# Mutations of an antibody Fv against ribosomal protein uL23

The target is large ribosomal subunit protein uL23: MSSHRVILSPRSKERALYMLDDNKLEFYVSRISTKADIRKAVQELFQVEALKVNTRITKEGKLAIVRLTPDHSAEDLSNRLGIL

The starting Fv, numbered sequentially along each chain, is: VH: QVQLVQSGAEVKKPGSSVKVSCKASGGTFRELAISWVRQAPGQGLEWMGRILPILGITNYAQKFQGRVTITADESTSTAYMELSSLRSEDTAVYYCASRDPSLGNSFNTFGIWGQGTMVTVSS VL: DIQMTQSPSSLSASVGDRVTITCRASQGISKYLAWYQQKPGKAPKLLIYDASTLQTGVPSRFSGSGSGTDFTFTISSLQPEDIATYYCQQYQQYPVTFGGGTKVEIK

Folding the sequences together gives this model.
């Protein structure tokens, strides 16, 4: 994986629960990462396909919202990663 | 290919602590989830907990909560499991285990295992 | 915690016999179940993941099926080298839990 460490941490457990209904996961990501960097990192690290990546800057850092394709479940992945 | 090599066997007294190391090679350490699984003589497999370095999270089995600490040092590609307040029933082989990232296994399947570390707790 | 009940705890069969081991989860685990083989003095070996997917290099006489709570592991024709203890493991959620094991012997 990139030496830049694109994926830094999951967003808080409470917020992650709201995103699961939309098949989305949220991560804090490297400030310098692009949407393409994030898509590649998520797909390679977690063995999923990403449908869409959105980003925004917050006080806590750069946040990525990753929507998975319908053949992958964000809830199932979150459980298996231990985010929930 | 990823390999996991563990520290050597240990003999400990009741009430003490043990810290077992698990060095990963042949892959990207940050991409691994390192679990610790123990097996008492003649007994089944017992998952103790794991660390996922990429996300900075740990999970422990309730039985070990408060006695086990799992850490990782990315600079040395090494995970550690420390078990405190040892008792004779903690005598077991302790394994570290990880998914095989080359085969697309889930983080929670164990395609790669360390050789095991025998920890004997006796007075 | 999800409890995994594995049966039988031991069995004895002849070379060539079909061997069936079952594993039942205390709640739904979808397809997130693995099967391991362990020979004495050795670390466990992953045979099957996602209930039915054979790990690379595992002989085709091994198979798995099931979803939800009831899972089956089958050795279609038992071979002498299959003497081992077999474990199921759920990974739907933490904590990860194993079945109690099934010791398979040749008679």
């Amino acid at each position: 994986m990139s030496s830049h460490r694109v994926i830094l941490s999951p967003r808080s457990k409470e917020r992650a629960l709201y995103m699961l209904d939309d098949n989305k996961l949220e991560f804090y990501v490297s400030r310098i990462s692009t949407k393409a960097d994030i898509r590649k990192a998520v797909q390679e690290l977690f063995q999923v396909e990403a449908l869409k990546v959105n980003t925004r800057i917050t006080k806590e850092g750069k946040l990525a919202i990753v929507r998975l394709t319908p053949d992958h479940s964000a809830e199932d992945l979150s459980n298996r990663l231990g985010i929930l | 290919q990823v390999q996991l090599v563990q520290s050597g066997a240990e003999v400990k007294k009741p009430g003490s602590s043990v810290k077992v190391s698990c060095k990963a090679s042949g892959g990207t350490f940050r991409e691994l989830a390192i679990s610790w699984v123990r097996q008492a003589p003649g007994q089944g497999l017992e998952w103790m907990g794991r660390i996922l370095p990429i996300l900075g999270i740990t999970n422990y089995a309730q039985k070990f909560q408060g006695r086990v600490t799992i850490t990782a040092d990315e600079s040395t590609s090494t995970a550690y499991m420390e078990l405190s307040s040892l008792r004779s029933e903690d005598t077991a082989v302790y394994y570290c285990a990880s998914r095989d990232p080359s085969l697309g296994n889930s983080f929670n399947t164990f395609g790669i295992w360390g050789q095991g570390t025998m920890v004997t707790v006796s007075s | 915690d999800i409890q995994m009940t594995q049966s039988p705890s031991s069995l004895s069969a002849s070379v060539g016999d079909r061997v069936t081991i079952t594993c039942r989860a205390s709640q739904g685990i979808s397809k997130y179940l693995a099967w391991y083989q362990q020979k004495p003095g050795k670390a466990p070996k992953l045979l099957i993941y996602d209930a039915s997917t054979l790990q690379t290099g595992v002989p085709s006489r091994f198979s798995g099926s099931g979803s939800g709570t009831d899972f089956t592991f089958t050795i279609s024709s038992l071979q002498p080298e299959d003497i081992a203890t077999y474990y199921c493991q759920q990974y739907q959620q933490y904590p990860v839990t194993f079945g109690g094991g099934t010791k398979v012997e040749i008679k």

All structures and binding outcomes here are computed rather than measured.

## Candidate 1

The heavy-chain mutations are R to G at position 30, L to K at position 55 and N to M at position 59. R30 (CDR-H1) lies against target R5 and hydrogen-bonds to the I7 backbone. In CDR-H2, L55 packs against target S9, P10, F27, F46 and L81, while N59 grazes G82.

The variant's predicted grip on the target loosens greatly. No reliable pose emerges; placing a charge in the largely nonpolar patch around position 55 is one plausible cause.

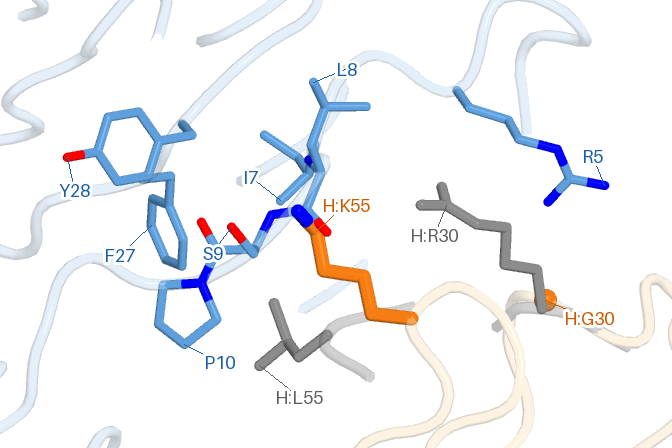
Heavy-chain L55K and R30G laid onto the earlier pose near target R5, I7, P10 and F27, with old side chains gray, new ones orange and target residues blue. Each close-up shows one of several predicted models, with close polar atoms joined by dashes; some don't hold up in repeat predictions, and the text doesn't count them.

## Candidate 2

Light-chain CDR-L3 changes from Q to K at positions 92 and 93. Q92 brushes target D76, N79 and R80, and Q93 brushes N79.

The pair renders the binder less potent in the prediction. The model cannot place this variant confidently, so no contacts explain the loss.

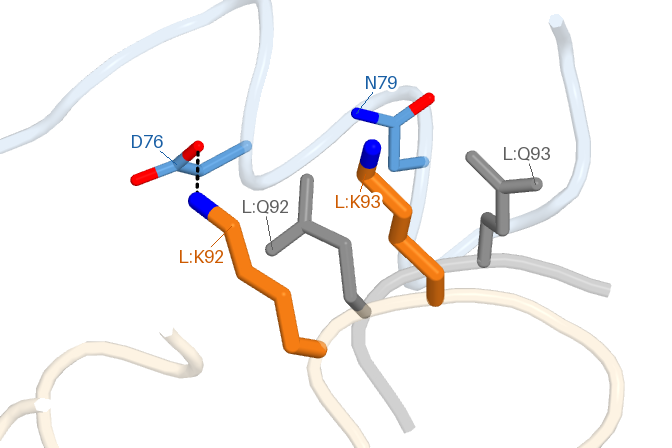
Light-chain Q92K and Q93K with target D76 and N79.

## Candidate 3

Heavy-chain E to N at position 31 and S to D at position 106 accompany light-chain Y to I at position 94. E31 rests on target L45, and S106 (CDR-H3) grazes R80. Y94 hydrogen-bonds to the target R80 backbone and covers L81 and G82.

Predicted affinity goes up, making this the running best. N31 and I94 touch the target only lightly, but D106 forms a salt bridge with target R80. Heavy-chain R50 and N59 gain hydrogen bonds to the target backbone at R80 and G82, respectively. The charge pairing probably helps, though no mutation is isolated.

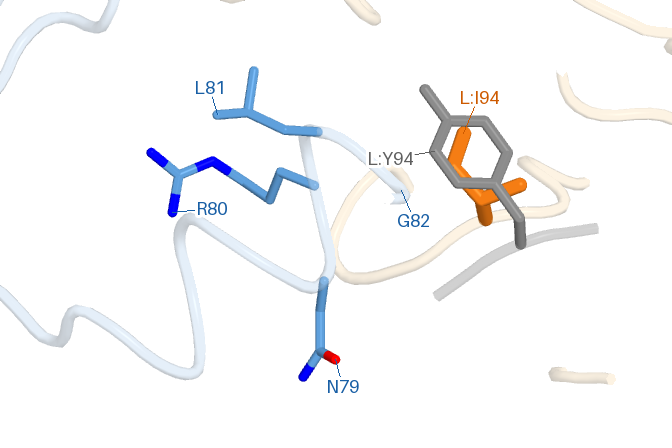
Light-chain Y94I with target N79, R80, L81 and G82.

## Candidate 4

The heavy-chain mutations are I to V at position 54, which packs against target H4 and L45, and N to A at position 105, which skims Q47.

Introducing them is expected to raise binding, and both are carried forward. V54 keeps target L45 and A105 still skims Q47, while heavy-chain R30 and N31 settle against target R5 and L45. Smaller side chains may let the loops seat more closely.

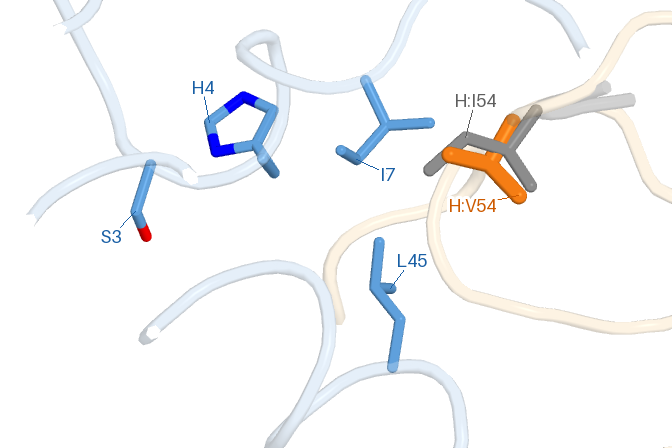
Heavy-chain I54V with target H4, I7 and L45.

## Candidate 5

Light-chain Q to K at positions 92 and 93 is tried on the new running best. The glutamines still make only glancing contact around target D76, N79 and R80.

Predicted target engagement improves, and the running best takes both lysines. K92 forms a salt bridge with target D76, and K93 lies against N79. The contrast with candidate 2 suggests that the pair depends on the intervening mutations, perhaps to position CDR-L3 against this helix.

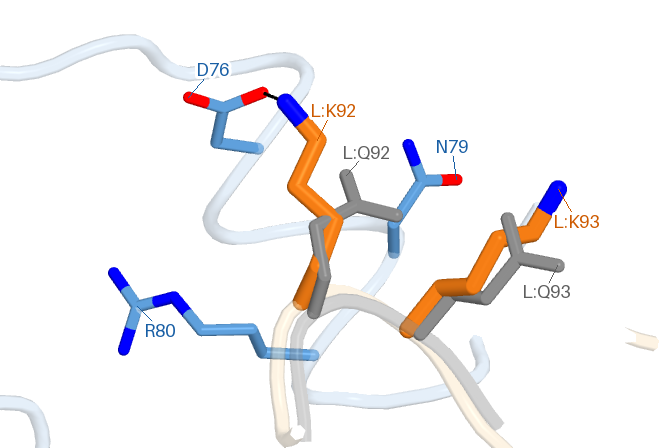
Light-chain Q92K and Q93K with target D76, N79 and R80.

## Candidate 6

Heavy-chain D to W at position 106 joins light-chain Y to W at position 32 and K to E at position 92. D106 pairs with target R80, K92 pairs with D76, and Y32 (CDR-L1) packs against both target residues.

The modelled grip loosens sharply, with no dependable pose. Both salt-bridge partners are gone, and E92 would probably repel target D76.

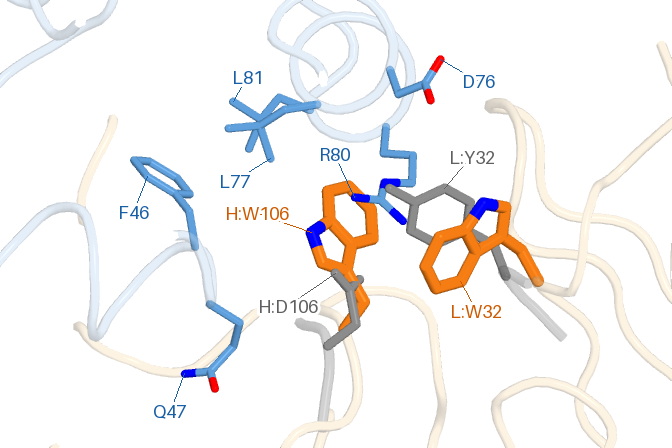
Heavy-chain D106W and light-chain Y32W with target D76, L77 and R80.

## Candidate 7

The mutations are heavy-chain D to Y at position 106 and light-chain I to W at position 94. D106 holds target R80, while I94 now packs against G82 and shares a backbone hydrogen bond with N79.

They render the binder far less potent in the prediction, and its placement is uncertain. Tyrosine cannot supply aspartate's charge, and tryptophan may crowd the end of the target helix.

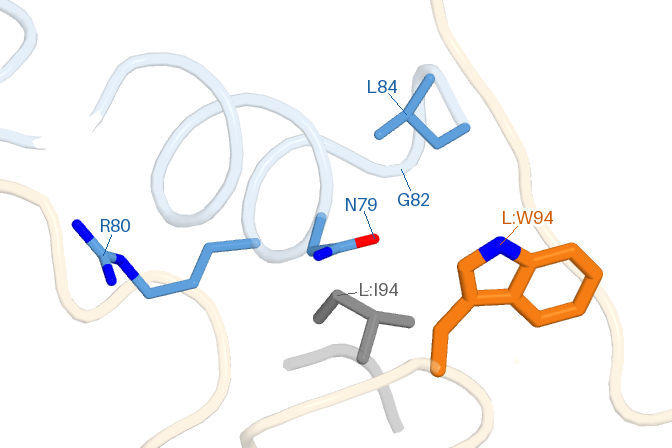
Light-chain I94W with target N79, R80 and G82.

## Candidate 8

Two light-chain residues revert: K to Q at position 92, the partner of target D76, and I to Y at position 94, beside target N79 and G82.

Predicted affinity falls steeply. Both restored residues merely brush the target. Losing the D76 salt bridge and the N79 backbone bond together likely loosens CDR-L3.

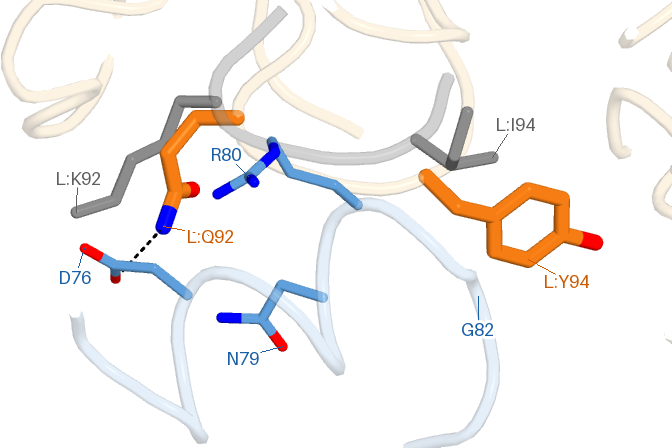
Light-chain I94Y and K92Q with target D76, N79, R80 and G82.

## Candidate 9

The heavy-chain mutations are R to E at position 30 and R to N at position 50. R30 sits against the like-charged target R5 and bonds to the I7 backbone; R50 (CDR-H2) bonds to the R80 and L81 backbone.

Introducing them is predicted to lower binding. E30 only grazes target S3 and R5, forming no salt bridge. N50 has no stable contact, probably being too short, and heavy-chain L55 slips off target S9 and F27.

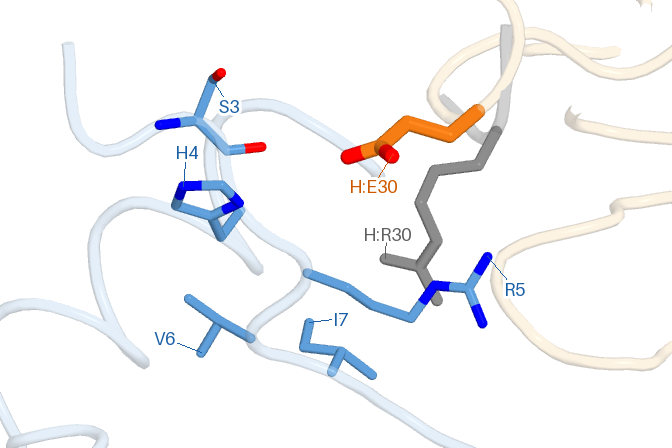
Heavy-chain R30E with target S3, R5 and I7.

## Candidate 10

Heavy-chain N to I at position 59 and N to D at position 108 accompany light-chain Y to T at position 91. N59 and N108 hydrogen-bond to the target backbone at G82 and R80, respectively; Y91 brushes R80.

Computed target engagement is reduced. All three replacements touch only lightly, and both hydrogen bonds disappear. A likely reason is that neither new heavy-chain side chain can donate to a backbone carbonyl as asparagine can.

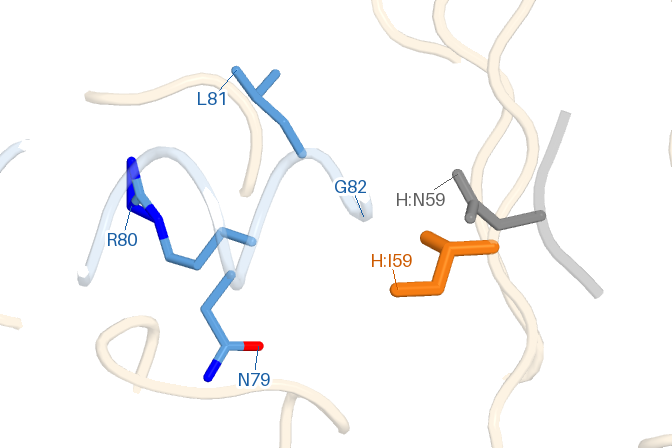
Heavy-chain N59I with target N79, R80, L81 and G82.

## Candidate 11

Heavy-chain L to E at position 55 joins light-chain Y to F at position 32. L55 occupies the patch around target P10, F27 and F46, and Y32 lies against D76 and R80.

The predicted grip loosens greatly. The binder adopts a different pose, with E55 against target R11 and S12, and F32 against F46, Q47 and R80. As with lysine, the nonpolar patch seems to reject a charge.

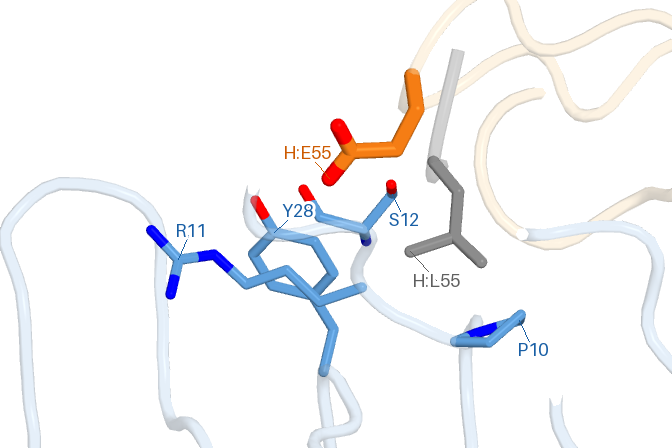
Heavy-chain L55E with target P10, R11 and S12, the old binder laid onto the new pose.

## Candidate 12

The heavy-chain mutations are P to L at position 53, L to F at position 55 and L to S at position 103. Only L55 makes steady contact, with target S9, P10, F27, F46 and L81.

They render the binder more potent in the prediction and all enter the running best. F55 gives up target L81 but adds I7 and L8, and heavy-chain V54 reaches F46. The aromatic ring may fill the patch better, although L53 and S103, still without steady contact, could influence loop shape.

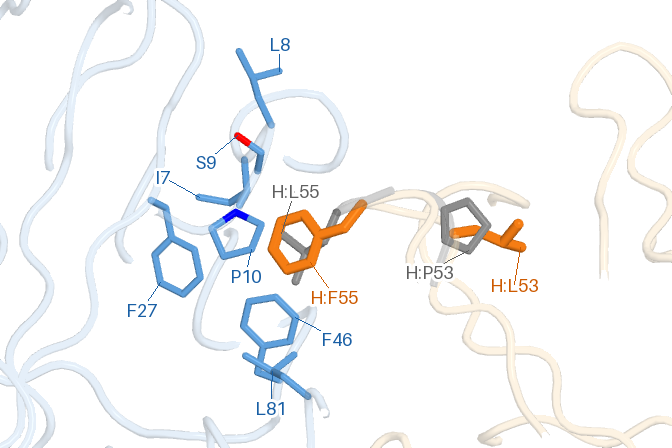
Heavy-chain L55F and P53L with target I7, L8, P10, F27 and F46.

## Candidate 13

Heavy-chain CDR-H3 takes F to W at position 107 and N to T at position 108. F107 nestles among target F46, L77, R80 and L81 and hydrogen-bonds to Q47 through its backbone; N108 bonds to the R80 backbone.

Predicted affinity goes down. W107 keeps the same partners, but T108 only rests against target R80. Heavy-chain R50 and N59 also lose their bonds to target L81 and G82, suggesting a disturbed polar network.

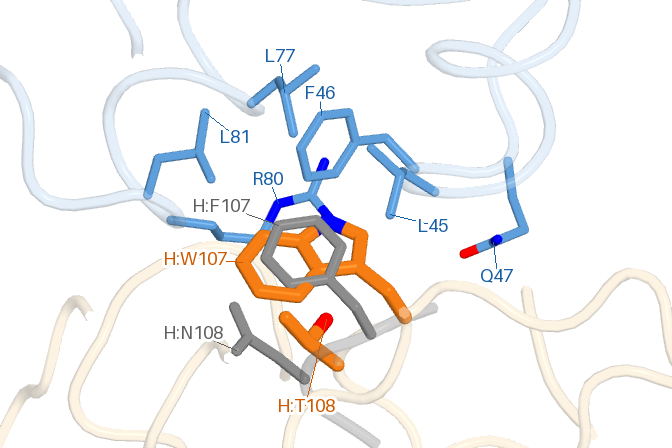
Heavy-chain F107W and N108T with target F46, Q47, L77, R80 and L81.

## Candidate 14

The heavy-chain mutations are F to M at position 55, which spans target I7 to P10, F27 and F46, and A to L at position 105, which skims Q47.

Introducing them is expected to lower binding substantially. M55 trades target L8 for L81, and L105 still skims Q47, but heavy-chain R99 stops packing against Q47 and F107 loses its bond to it. Methionine's flexibility or a displaced CDR-H3 could be responsible.

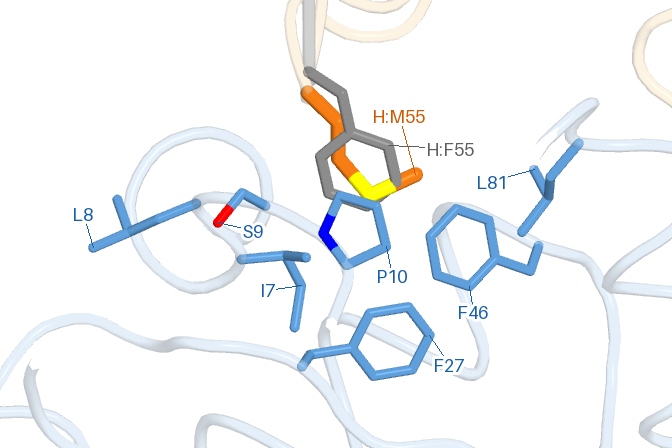
Heavy-chain F55M with target I7, L8, P10, F27, F46 and L81.

## Candidate 15

Heavy-chain F to P at position 55 and G to S at position 104 accompany light-chain Y to F at position 32. F55 fills the nonpolar patch, G104 grazes target Q47, and Y32 packs against and hydrogen-bonds to D76 and R80.

Predicted engagement is comparable to the running best, which is retained. P55 covers only target S9, P10 and F46, but heavy-chain V54 reaches I7 and I57 reaches L81 and I83, perhaps compensating. S104 remains peripheral. F32 keeps its packing, so the tyrosine hydroxyl appears dispensable here.

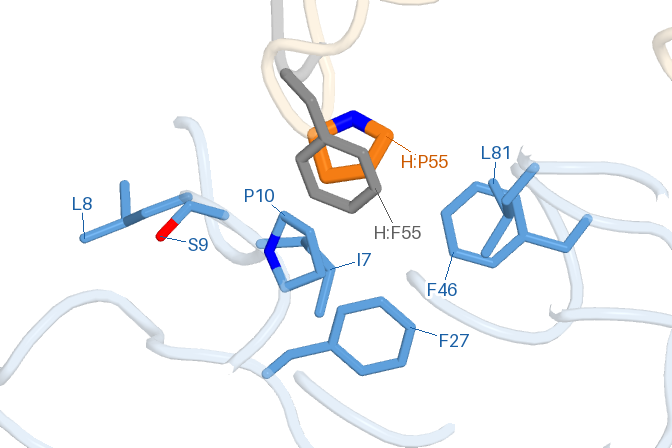
Heavy-chain F55P with target I7, S9, P10, F46 and L81.

## Candidate 16

The mutations are heavy-chain N to Y at position 108 and light-chain Y to I at position 91. N108 bonds to the target R80 backbone, and Y91 brushes R80.

The modelled grip loosens sharply. Y108 keeps the bond and packs against target R80, while I91 still brushes it. However, heavy-chain N59, R99 and F107 lose their respective interactions with target G82, Q47 and F46, so the added bulk may displace its neighbours.

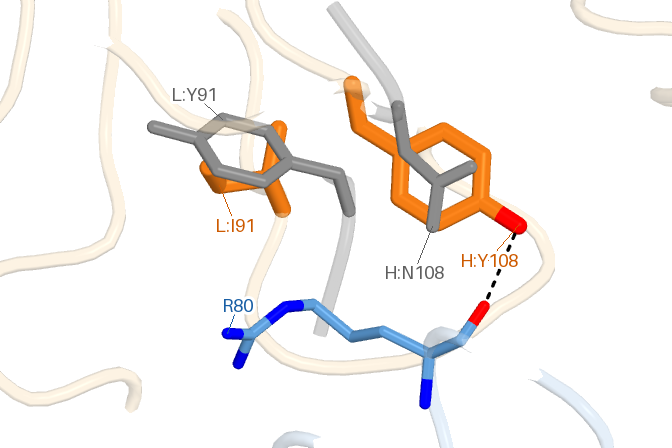
Heavy-chain N108Y and light-chain Y91I with target R80.

## What the predictions favor

The overall best is candidate 12, which combines the mutations of candidates 3, 4, 5 and 12. It has a confidently modelled interface and is predicted to bind far better than the start.

Its sequence is: VH: QVQLVQSGAEVKKPGSSVKVSCKASGGTFRNLAISWVRQAPGQGLEWMGRILLVFGITNYAQKFQGRVTITADESTSTAYMELSSLRSEDTAVYYCASRDPSSGADFNTFGIWGQGTMVTVSS VL: DIQMTQSPSSLSASVGDRVTITCRASQGISKYLAWYQQKPGKAPKLLIYDASTLQTGVPSRFSGSGSGTDFTFTISSLQPEDIATYYCQQYKKIPVTFGGGTKVEIK

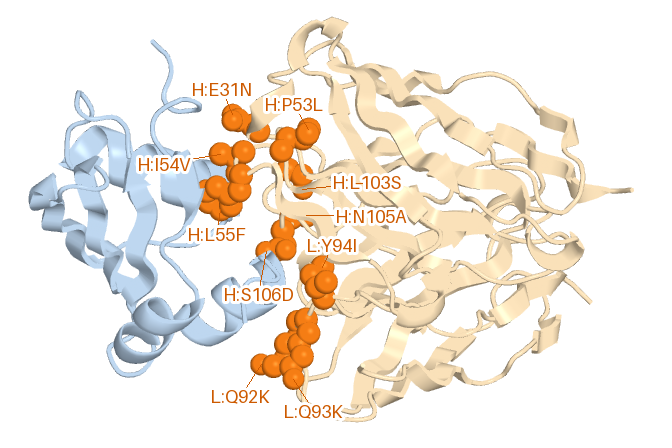
The final complex, with the target pale blue, the binder pale orange and side chains that differ from the start as orange spheres.

The predictions favor two nonpolar anchors on the heavy chain. F55 covers the target strand around P10 together with F27 and F46, while F107 sits among the helical residues F46, L77, R80 and L81. Position 55 accommodates leucine or, with neighbouring support, proline; variants carrying a charge or methionine there fare poorly.

Along the target helix, the favored side chains complement its charges: heavy-chain D106 for target R80 and light-chain K92 for target D76, with an aromatic at light-chain position 32 against both. The target backbone from R80 to G82 suits the hydrogen-bond donors at heavy-chain R50, N59 and N108, beside a compact light-chain I94.

Changes to avoid include removing these charges or donors and placing large aromatics at heavy-chain positions 106 and 108 or light-chain position 94. Because every candidate combines mutations, each single-position preference remains an inference.